# A Nanobody Against the β-Barrel of Transferrin-Binding Protein B

The target is a β-barrel domain of transferrin-binding protein B from Neisseria, a surface protein that helps the bacterium take iron from its host's transferrin. The binder is a nanobody, a single antibody domain that reaches its target mainly through three loops, CDR1, CDR2 and CDR3. Every structure here is a computed model, and every verdict on binding is inferred from such models; nothing has been measured.

Target sequence: MVSKNFSHNTAKYTAPSGNMNTSVTVDGRTIDLSKANEAFRFKEEIAAAEGNISTRQTLLSGRKYSHVRFGGQGMGVVDANYRPTHYHDTFAIGNITPLNGADAMPTSGKATYIGDAVVGTAGVLLSSQSKFNVDFGAKTIKGYIDTAYEIPLSGKIVGASFSGDQDGVTMKGNFFGPKAAELGGVFSAEHRNSSYQGAFGAKKQ

Starting binder sequence: QVQLVESGGALVQPGGSLRLSCAASGFTLLYGFVRWYRQAPGKEREWVAGMIVIDGSTSYEDSVKGRFTISRDDARNTVYLQMNSLKPEDTAVYYCNVKDGDNYWGQGTQVTVSS

Predicted structure:
Amino acid sequence: MVSKNFSHNTAKYTAPSGNMNTSVTVDGRTIDLSKANEAFRFKEEIAAAEGNISTRQTLLSGRKYSHVRFGGQGMGVVDANYRPTHYHDTFAIGNITPLNGADAMPTSGKATYIGDAVVGTAGVLLSSQSKFNVDFGAKTIKGYIDTAYEIPLSGKIVGASFSGDQDGVTMKGNFFGPKAAELGGVFSAEHRNSSYQGAFGAKKQ
Amino acid sequence: QVQLVESGGALVQPGGSLRLSCAASGFTLLYGFVRWYRQAPGKEREWVAGMIVIDGSTSYEDSVKGRFTISRDDARNTVYLQMNSLKPEDTAVYYCNVKDGDNYWGQGTQVTVSS
Repeated sequence: MVSKNFSHNTAKYTAPSGNMNTSVTVDGRTIDLSKANEAFRFKEEIAAAEGNISTRQTLLSGRKYSHVRFGGQGMGVVDANYRPTHYHDTFAIGNITPLNGADAMPTSGKATYIGDAVVGTAGVLLSSQSKFNVDFGAKTIKGYIDTAYEIPLSGKIVGASFSGDQDGVTMKGNFFGPKAAELGGVFSAEHRNSSYQGAFGAKKQ
Repeated sequence: QVQLVESGGALVQPGGSLRLSCAASGFTLLYGFVRWYRQAPGKEREWVAGMIVIDGSTSYEDSVKGRFTISRDDARNTVYLQMNSLKPEDTAVYYCNVKDGDNYWGQGTQVTVSS
């Protein structure tokens, strides 16, 4: 299970805690996941200023995904000098595919995964789609996040996990559910003067 | 509820310029991914350019880099495609696409580059 957060102009990978049906904690901040179970996609916004938080947006995968919950929250924050800043917390958690038994990770063959994504920039979360081609024999995963242009993702599989670092784009993720039924993860990308942090999830076709 | 209207397509000579517009209603473009596609007769629709509107980040297909520029007017909820140094191979119907978890398409506007 993985998360990615952006704060103080720095992005880092963290280990989230929680449960896909109740809540997730990313870098000490907790996101309620309980209402996402009732919708295909869940969005919640907090309107203007409450304490030092000027805005908050939560965008989560819903009941379309049986084994993974992914998404994030974007927050606008005013510091002690009344200067605006922002955070993105993104995550992918769920029931990781086992390595042994009837439901274990495939060890050969290829599969296409089609799904969704959440992309964080400037304290705002944007909805997108994802697509991946997985080669379980070669232990490779390649795909993209479909924004205004494709953000390519490329990596290698170790056990039920994957990671990649290519051309300024990094990702970390897992396979979820029986026989890698779903996948999900988080990514970070740099483009010109913009920095993106996001989450993705996809279902085997 | 979301509507996209392209305009600005015309007949123009090689080397000429055009500016296409994509005006949106029912959705604030600032929170979207805007893409321009084109489709020439007998060909597949192809991606030309895109903008992540909130931060202004853009990307262009190789054959149009340096000639085409996306810009925005947030007050008019409109995105533009400025097309310069037009060539006959740029002849196509141009489509605006907006992505906000779902895909929305305009009706298209015809650009013809011919002497």

Residues are numbered sequentially along each chain, not by an antibody scheme.

The site poses a mixed chemical problem. Target residues Val119, Val124, Leu126 and Ala148 offer nonpolar surface, and Tyr149 and Tyr196 add aromatic rings. Among them lie polar groups such as Gln57, Thr121 and Gln129, the acids Glu44 and Asp146, and the bases Arg41 and Arg192. A binder must cover the nonpolar part without leaving the charges unanswered. In the starting model, binder Phe33 lies against the nonpolar surface, Arg35 and Lys99 form salt bridges with target Asp146, and CDR2 faces the two tyrosines.

Each trial places one or more swaps on the reference, the best design so far. A variant becomes the new reference only if it is predicted to bind better.

**Trials**

1. Evaluated Tyr31Phe, in CDR1. This binder is predicted to bind about as strongly as the reference, which stays in place. Tyr31 rests against target Val124, and Phe31 does the same. Nearby, binder Ile54 gains contact with Val124, while Trp47 loses its contact with target Tyr149. The likely reason for the small effect is that both side chains are aromatic and meet a nonpolar residue equally well.

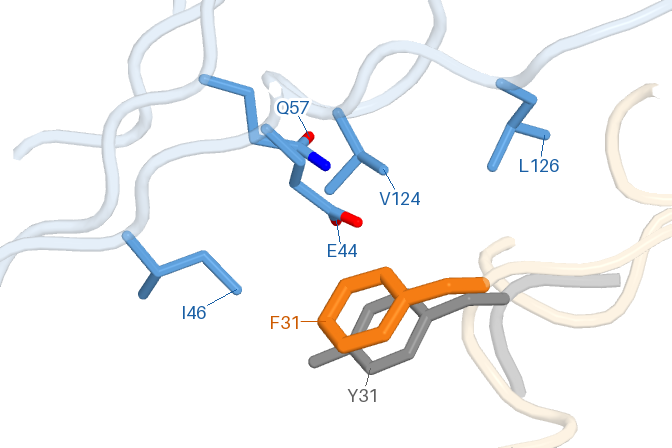
Tyr31Phe in close-up, with the old side chain gray, the new one orange, and target residues Glu44, Ile46, Gln57, Val124 and Leu126 blue. These views use one predicted model apiece and draw its polar contacts as dashes; only those that persist from model to model count as bonds in the text.

2. The Phe33Leu, Gly101Ser variant shows greatly reduced predicted binding to the target, so the reference is kept. Phe33, in CDR1, touches target Val119, Leu126, Ser128, Thr147 and Ala148; Gly101, in CDR3, gives a backbone hydrogen bond to Gln129. The model of the variant is too uncertain for new contacts to be read. Leucine is smaller than phenylalanine and lacks its ring, which may matter, but the two swaps cannot be separated.

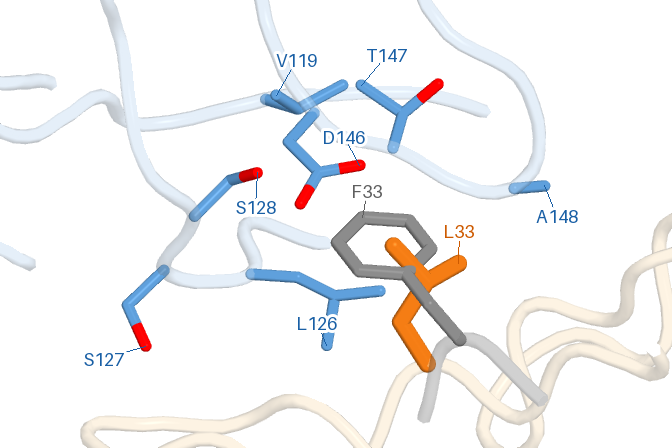
Phe33Leu in close-up, with target residues Val119, Leu126, Ser127, Ser128, Asp146, Thr147 and Ala148.

3. In the Tyr31Ser variant, recognition of the target is predicted to be poorer than in the reference, which is retained. The CDR1 tyrosine's contact with target Val124 disappears, and Ser31 only grazes Leu126. Phe33 also loses its contact with Val119. Serine is small and polar, so it probably covers too little of this nonpolar surface, whereas the phenylalanine of the first trial keeps it covered.

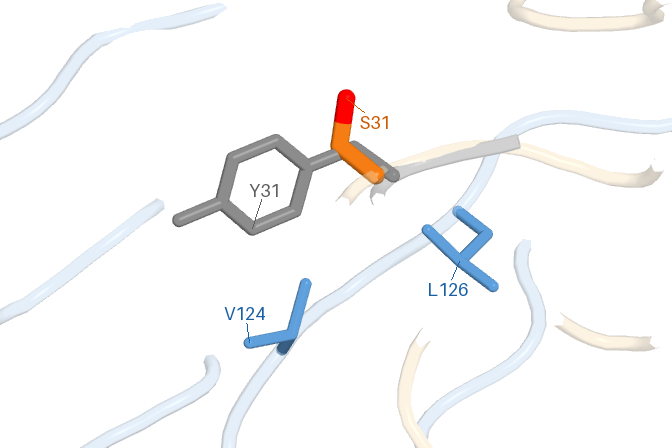
Tyr31Ser in close-up, with target residues Val124 and Leu126.

4. Evaluated Gly50Asp with Asn103Phe. This binder is predicted to bind far more weakly than the reference, which does not change. Gly50, in CDR2, sits lightly beside target Ala148 and Tyr149, and Asn103, in CDR3, lies at the margin of Gln129. No dependable placement emerges for the variant, so its contacts cannot explain the loss. Putting a charged side chain where glycine has none may be costly, but the phenylalanine could equally be responsible.

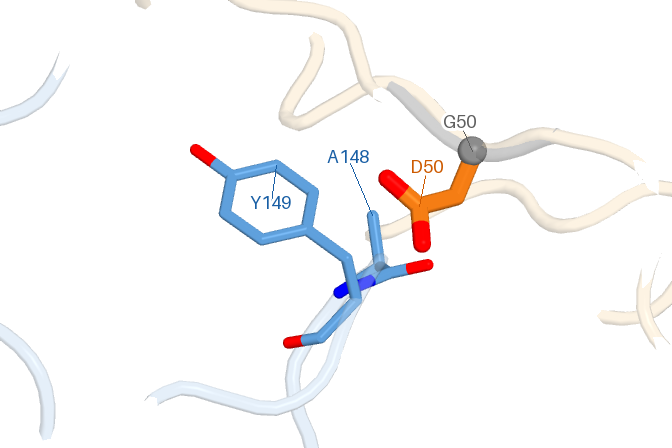
Gly50Asp in close-up, the variant laid onto the earlier design's pose, with target residues Ala148 and Tyr149.

5. The Ile52Phe variant shows essentially unchanged predicted binding to the target, and the reference stands. Ile52, in CDR2, lies against target Tyr149 and Tyr196. Phe52 keeps both and adds Thr147 and Ala148. Elsewhere, Phe33 loses Val119, Asp55 loses its packing against Tyr196, and Ser57 loses its hydrogen bond to Tyr149. The larger side chain's gains are probably offset by these losses.

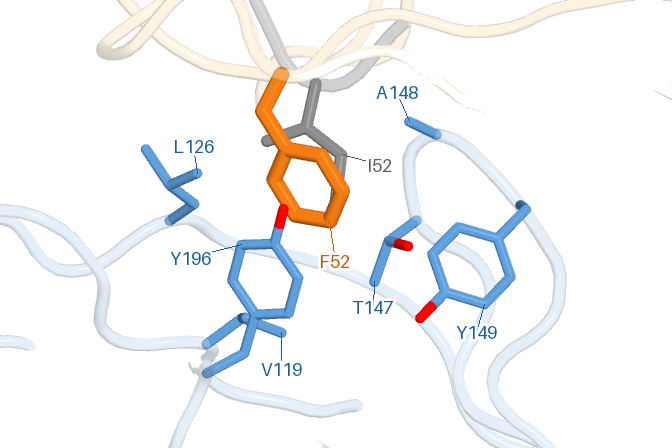
Ile52Phe in close-up, with target residues Val119, Leu126, Thr147, Ala148, Tyr149 and Tyr196.

6. In the Arg35Gln, Gly101Asp variant, recognition of the target is predicted to be far poorer than in the reference, which remains. Arg35, in CDR1, pairs with target Asp146 and lies against Ala148, while Gly101 contributes its backbone hydrogen bond to Gln129. The variant has no reliable modelled placement. Glutamine carries no charge to answer Asp146, a plausible part of the loss, though Gly101Asp may share the blame.

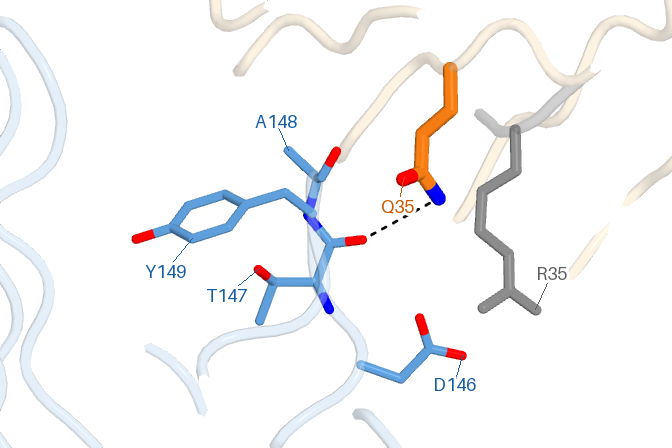
Arg35Gln in close-up, with target residues Asp146, Thr147, Ala148 and Tyr149.

7. Evaluated Arg35Leu with Asn103Gly. This binder is predicted to bind more weakly than the reference, which is not replaced. Leu35 still touches target Ala148 but gives up the salt bridge with Asp146. Gly103 loses the slight contact that Asn103 had with Gln129, and Lys99 loses its hydrogen bond to that same residue. Ile54 gains contact with Val124. The missing positive charge at position 35 probably contributes, although the pair does not prove it.

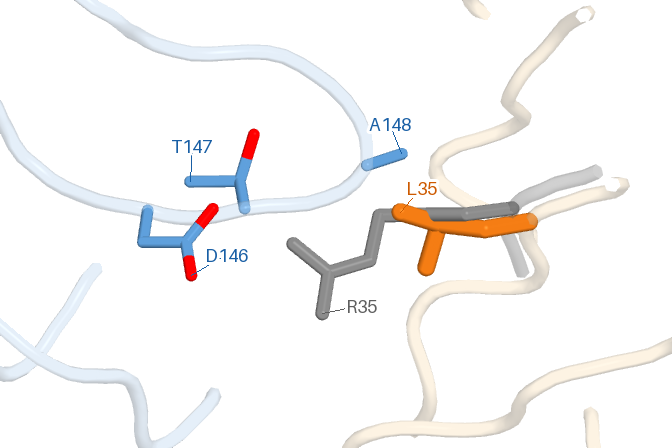
Arg35Leu in close-up, with target residues Asp146, Thr147 and Ala148.

8. The Ser57Tyr, Ser59Asp variant shows reduced predicted binding to the target, leaving the reference as it was. In CDR2, Ser57 hydrogen-bonds to target Tyr149, His191 and Tyr196, and Ser59 rests against Tyr149. Tyr57 retains only a packing contact with Tyr149, and Asp59 has no steady contact. Ile52 also loses Tyr149, though Ile54 gains Val124. The lost hydrogen bonds likely outweigh the added ring, but the swaps are not tested apart.

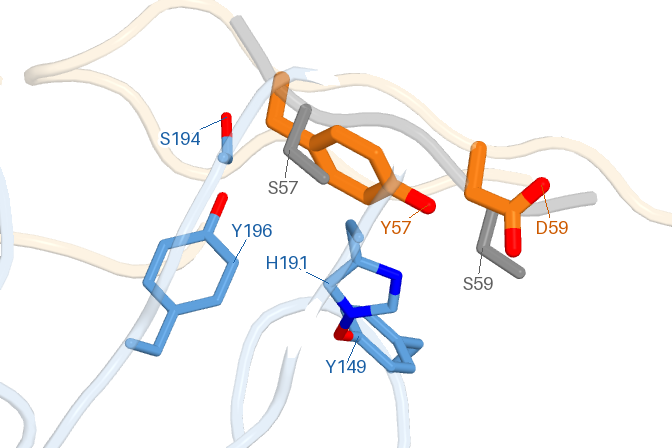
Ser57Tyr and Ser59Asp in close-up, with target residues Tyr149, His191, Ser194 and Tyr196.

9. In the Tyr31Phe, Ser57Arg variant, recognition of the target is predicted to be much poorer than in the reference, which is kept. The starting contacts are Tyr31 against target Val124 and the hydrogen bonds of Ser57 to Tyr149, His191 and Tyr196. The variant's modelled position is too unsure to supply replacements. Since Tyr31Phe alone makes almost no difference on this same reference, suspicion falls on Ser57Arg, a large charged side chain in place of a small one.

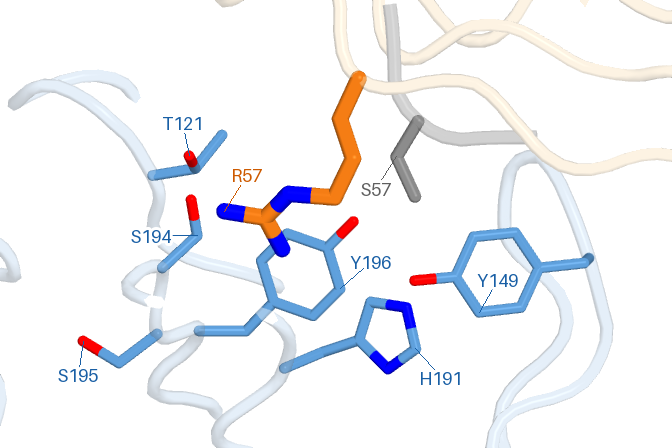
Ser57Arg in close-up, with target residues Thr121, Tyr149, His191, Ser194, Ser195 and Tyr196.

10. Evaluated Tyr31Asp with Ile52Thr. This binder is predicted to bind more strongly than the reference and becomes the new one. Asp31 lies against target Leu126 instead of Val124. Thr52 exchanges the packing of Ile52 on Tyr149 and Tyr196 for a hydrogen bond to Tyr196. Ser59 and the backbone of Tyr60 gain hydrogen bonds to Arg192, the former to its backbone. Phe33 gains Tyr196 but loses Ser128, and Asp55 loses hydrogen bonds to Ser194 and Tyr196. The polar character of threonine may suit the tyrosine's hydroxyl, but neither swap can claim the gain alone.

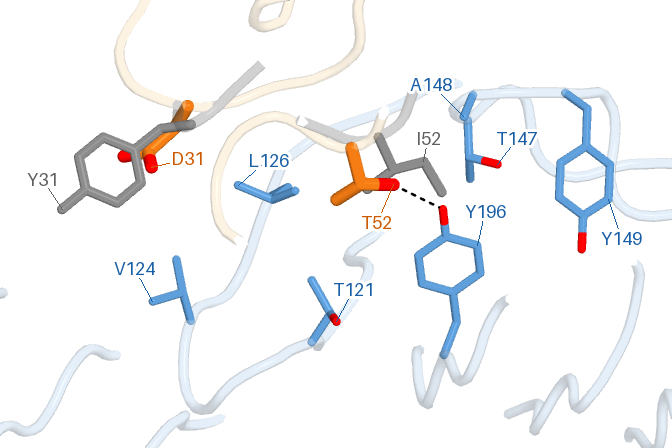
Tyr31Asp and Ile52Thr in close-up, with target residues Thr121, Val124, Leu126, Thr147, Ala148, Tyr149 and Tyr196.

11. The Phe33Tyr, Ile54Val variant shows greatly reduced predicted binding to the target, so Asp31 and Thr52 stay in an otherwise unaltered reference. Tyr33 keeps target Leu126, Thr147 and Ala148 but loses Val119 and Tyr196. In CDR2, Val54 still touches Val124, as Ile54 does. The added hydroxyl probably fits this largely nonpolar setting poorly, though the smaller Val54 may also play a part.

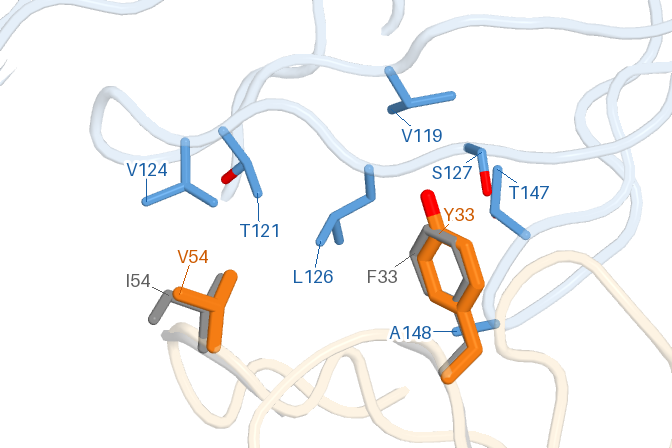
Phe33Tyr and Ile54Val in close-up, with target residues Val119, Thr121, Val124, Leu126, Ser127, Thr147 and Ala148.

12. In the Phe33Tyr, Ser59Ile variant, recognition of the target is predicted to be poorer than in the reference, which persists. Tyr33 again lacks Phe33's contacts with target Val119 and Tyr196. Ile59 touches Ala148, Tyr149 and His191, but gives up the serine's hydrogen bond to the backbone of Arg192. A nonpolar side chain cannot replace that bond, a likely contribution that remains entangled with the change at position 33.

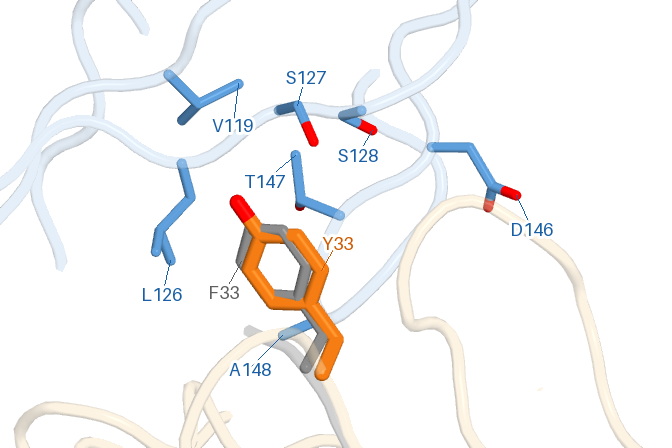
Phe33Tyr in close-up, with target residues Val119, Leu126, Ser127, Ser128, Asp146, Thr147 and Ala148.

13. Evaluated Arg35Phe. This binder is predicted to bind far more weakly than the reference, which holds. Here Arg35 forms a salt bridge with target Asp146, hydrogen-bonds to the backbone of Thr147 and lies against Ala148. The variant cannot be placed with confidence, so its new contacts are unknown. As a single swap, however, it ties the loss to position 35, probably because phenylalanine has no charge to offer Asp146.

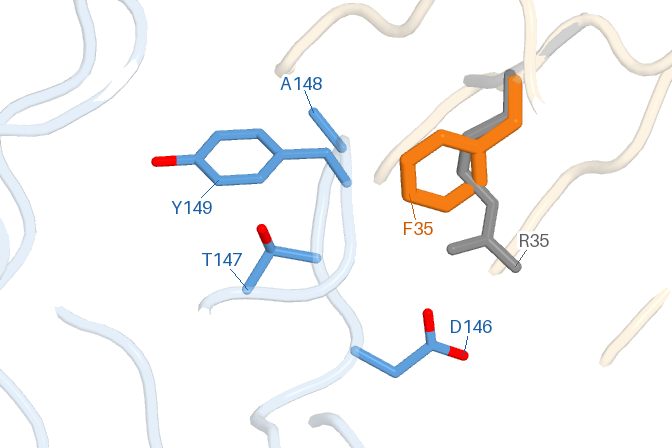
Arg35Phe in close-up, the variant laid onto the earlier design's pose, with target residues Asp146, Thr147, Ala148 and Tyr149.

14. The Asp31Arg, Gly32Leu variant shows improved predicted binding to the target and takes over as the reference. In CDR1, Arg31 hydrogen-bonds to target Gln57 and rests against Val124, replacing Asp31's contact with Leu126. Leu32 has no steady contact. Lys99 shifts its packing from Asp146 to Gln129. There are costs: the hydrogen bonds of Ser59 and Tyr60 to Arg192 vanish, and Lys65 comes near that arginine, positive beside positive. The long, polar arginine probably helps by reaching Gln57, but Leu32's share is unknown.

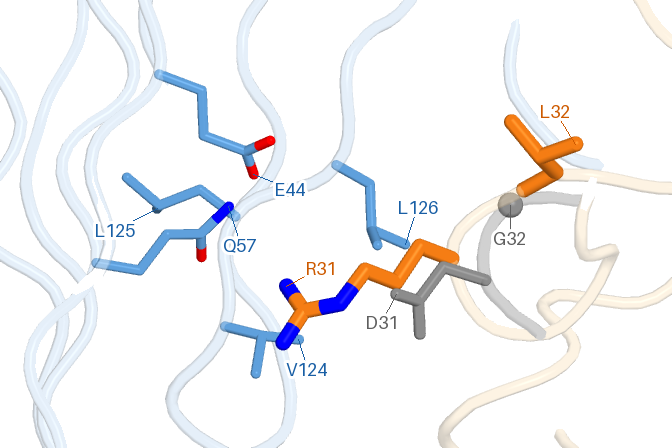
Asp31Arg and Gly32Leu in close-up, with target residues Glu44, Gln57, Val124, Leu125 and Leu126.

15. In the Phe33Tyr, Ile54Leu variant, recognition of the target is predicted to be far poorer than in the reference, which still carries Arg31 and Leu32. Tyr33 keeps target Leu126, Thr147 and Ala148 but loses Val119, and Leu54 keeps the isoleucine's contact with Val124. Arg31 loses its hydrogen bond to Gln57. The tyrosine's extra polar group is again a reasonable suspect, without being isolated from the swap at 54.

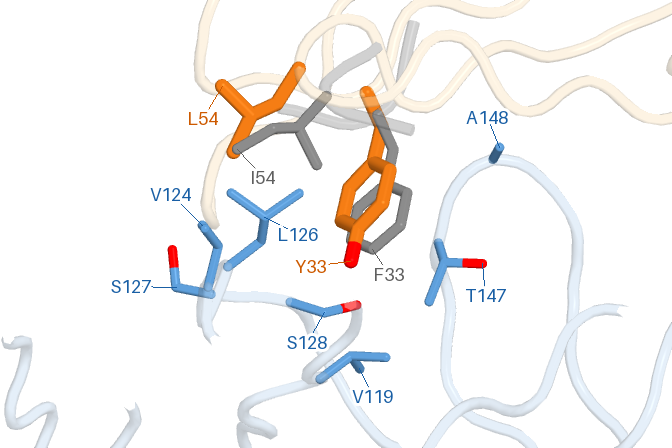
Phe33Tyr and Ile54Leu in close-up, with target residues Val119, Val124, Leu126, Ser127, Ser128, Thr147 and Ala148.

16. Evaluated Arg35Ile. This binder is predicted to bind far more weakly than the reference, which is left alone. Ile35 touches target Thr147 and Ala148, but the salt bridge with Asp146 and the hydrogen bond to the backbone of Thr147 are gone. Lys99 gains packing against Asp146, while Arg31 loses Gln57. Nonpolar contact probably cannot make up for the missing charge.

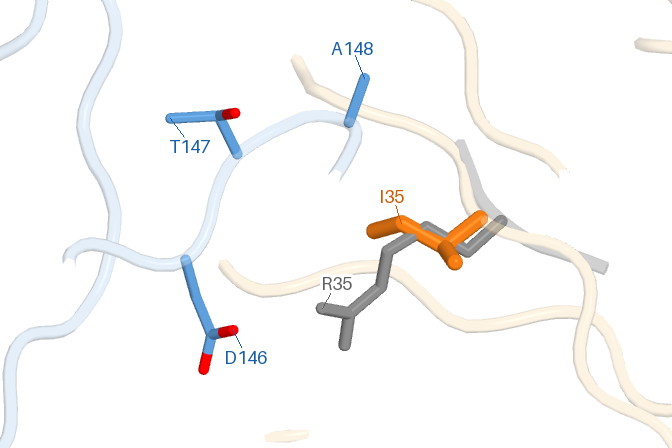
Arg35Ile in close-up, with target residues Asp146, Thr147 and Ala148.

17. The Leu29Gly variant shows improved predicted binding to the target and becomes the reference. Position 29, in CDR1, has no steady target contact before or after the swap. The changes appear elsewhere: Ser59 and the backbone of Tyr60 regain their hydrogen bonds to target Arg192, and Lys99 packs against Asp146 rather than Gln129. Any effect of glycine must therefore be indirect, and the contacts do not show how it arises.

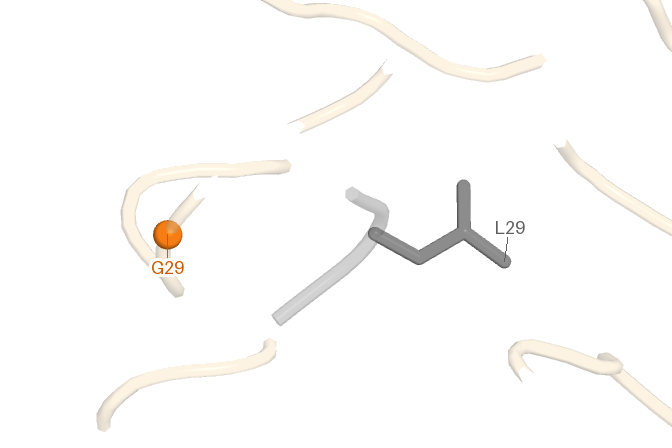
Leu29Gly in close-up, the old binder laid onto the new pose, with no target residue close enough to be drawn.

**The best design**

The last reference is the best design overall, predicted to bind far better than the starting one. It differs by Leu29Gly, Tyr31Arg, Gly32Leu and Ile52Thr.

Final binder sequence: QVQLVESGGALVQPGGSLRLSCAASGFTGLRLFVRWYRQAPGKEREWVAGMTVIDGSTSYEDSVKGRFTISRDDARNTVYLQMNSLKPEDTAVYYCNVKDGDNYWGQGTQVTVSS

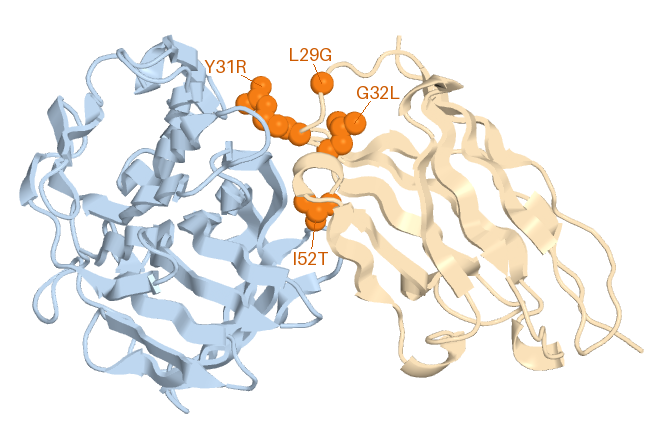
The whole final complex, with the target pale blue, the binder pale orange, and the side chains that differ from the start shown as orange spheres.

**What this target wants from a binder**

The predictions favor a positive charge at position 35, facing target Asp146. Glutamine, leucine, phenylalanine and isoleucine all fare worse there, and the last two do so as single swaps. Lys99 also pairs with Asp146 in the final model, but it is never varied.

Position 33 appears to want phenylalanine against Val119, Leu126, Thr147 and Ala148. Leucine and tyrosine appear only in losing variants, though always with a second swap. Ile54 touches Val124; valine and leucine keep that contact, and their losses come alongside Phe33Tyr, so the position remains unresolved.

Position 31 is more tolerant. Phenylalanine matches tyrosine, serine alone is worse, and aspartate and then arginine arrive in improved pairs. In the final model, Arg31 forms a salt bridge with Glu44 and a hydrogen bond to Gln57, which favors a long, positively charged side chain here. At position 52, phenylalanine brings no gain, while threonine, which can hydrogen-bond to Tyr196, belongs to an improved pair.

Small polar side chains look best at 57 and 59. Bulk or charge at 57, and aspartate or isoleucine at 59, occur only in weaker variants, none of them isolating the position. Gly50 and Gly101 are best left alone until tested singly; Gly101 supplies a backbone hydrogen bond to Gln129. Glycine at 29 is favored by a single swap, despite touching nothing.

Above all, the predictions advise against trading the charge at 35 for nonpolar contact, or adding polarity at 33. One untested concern remains: Lys65 sits near Arg192, where two positive charges should repel.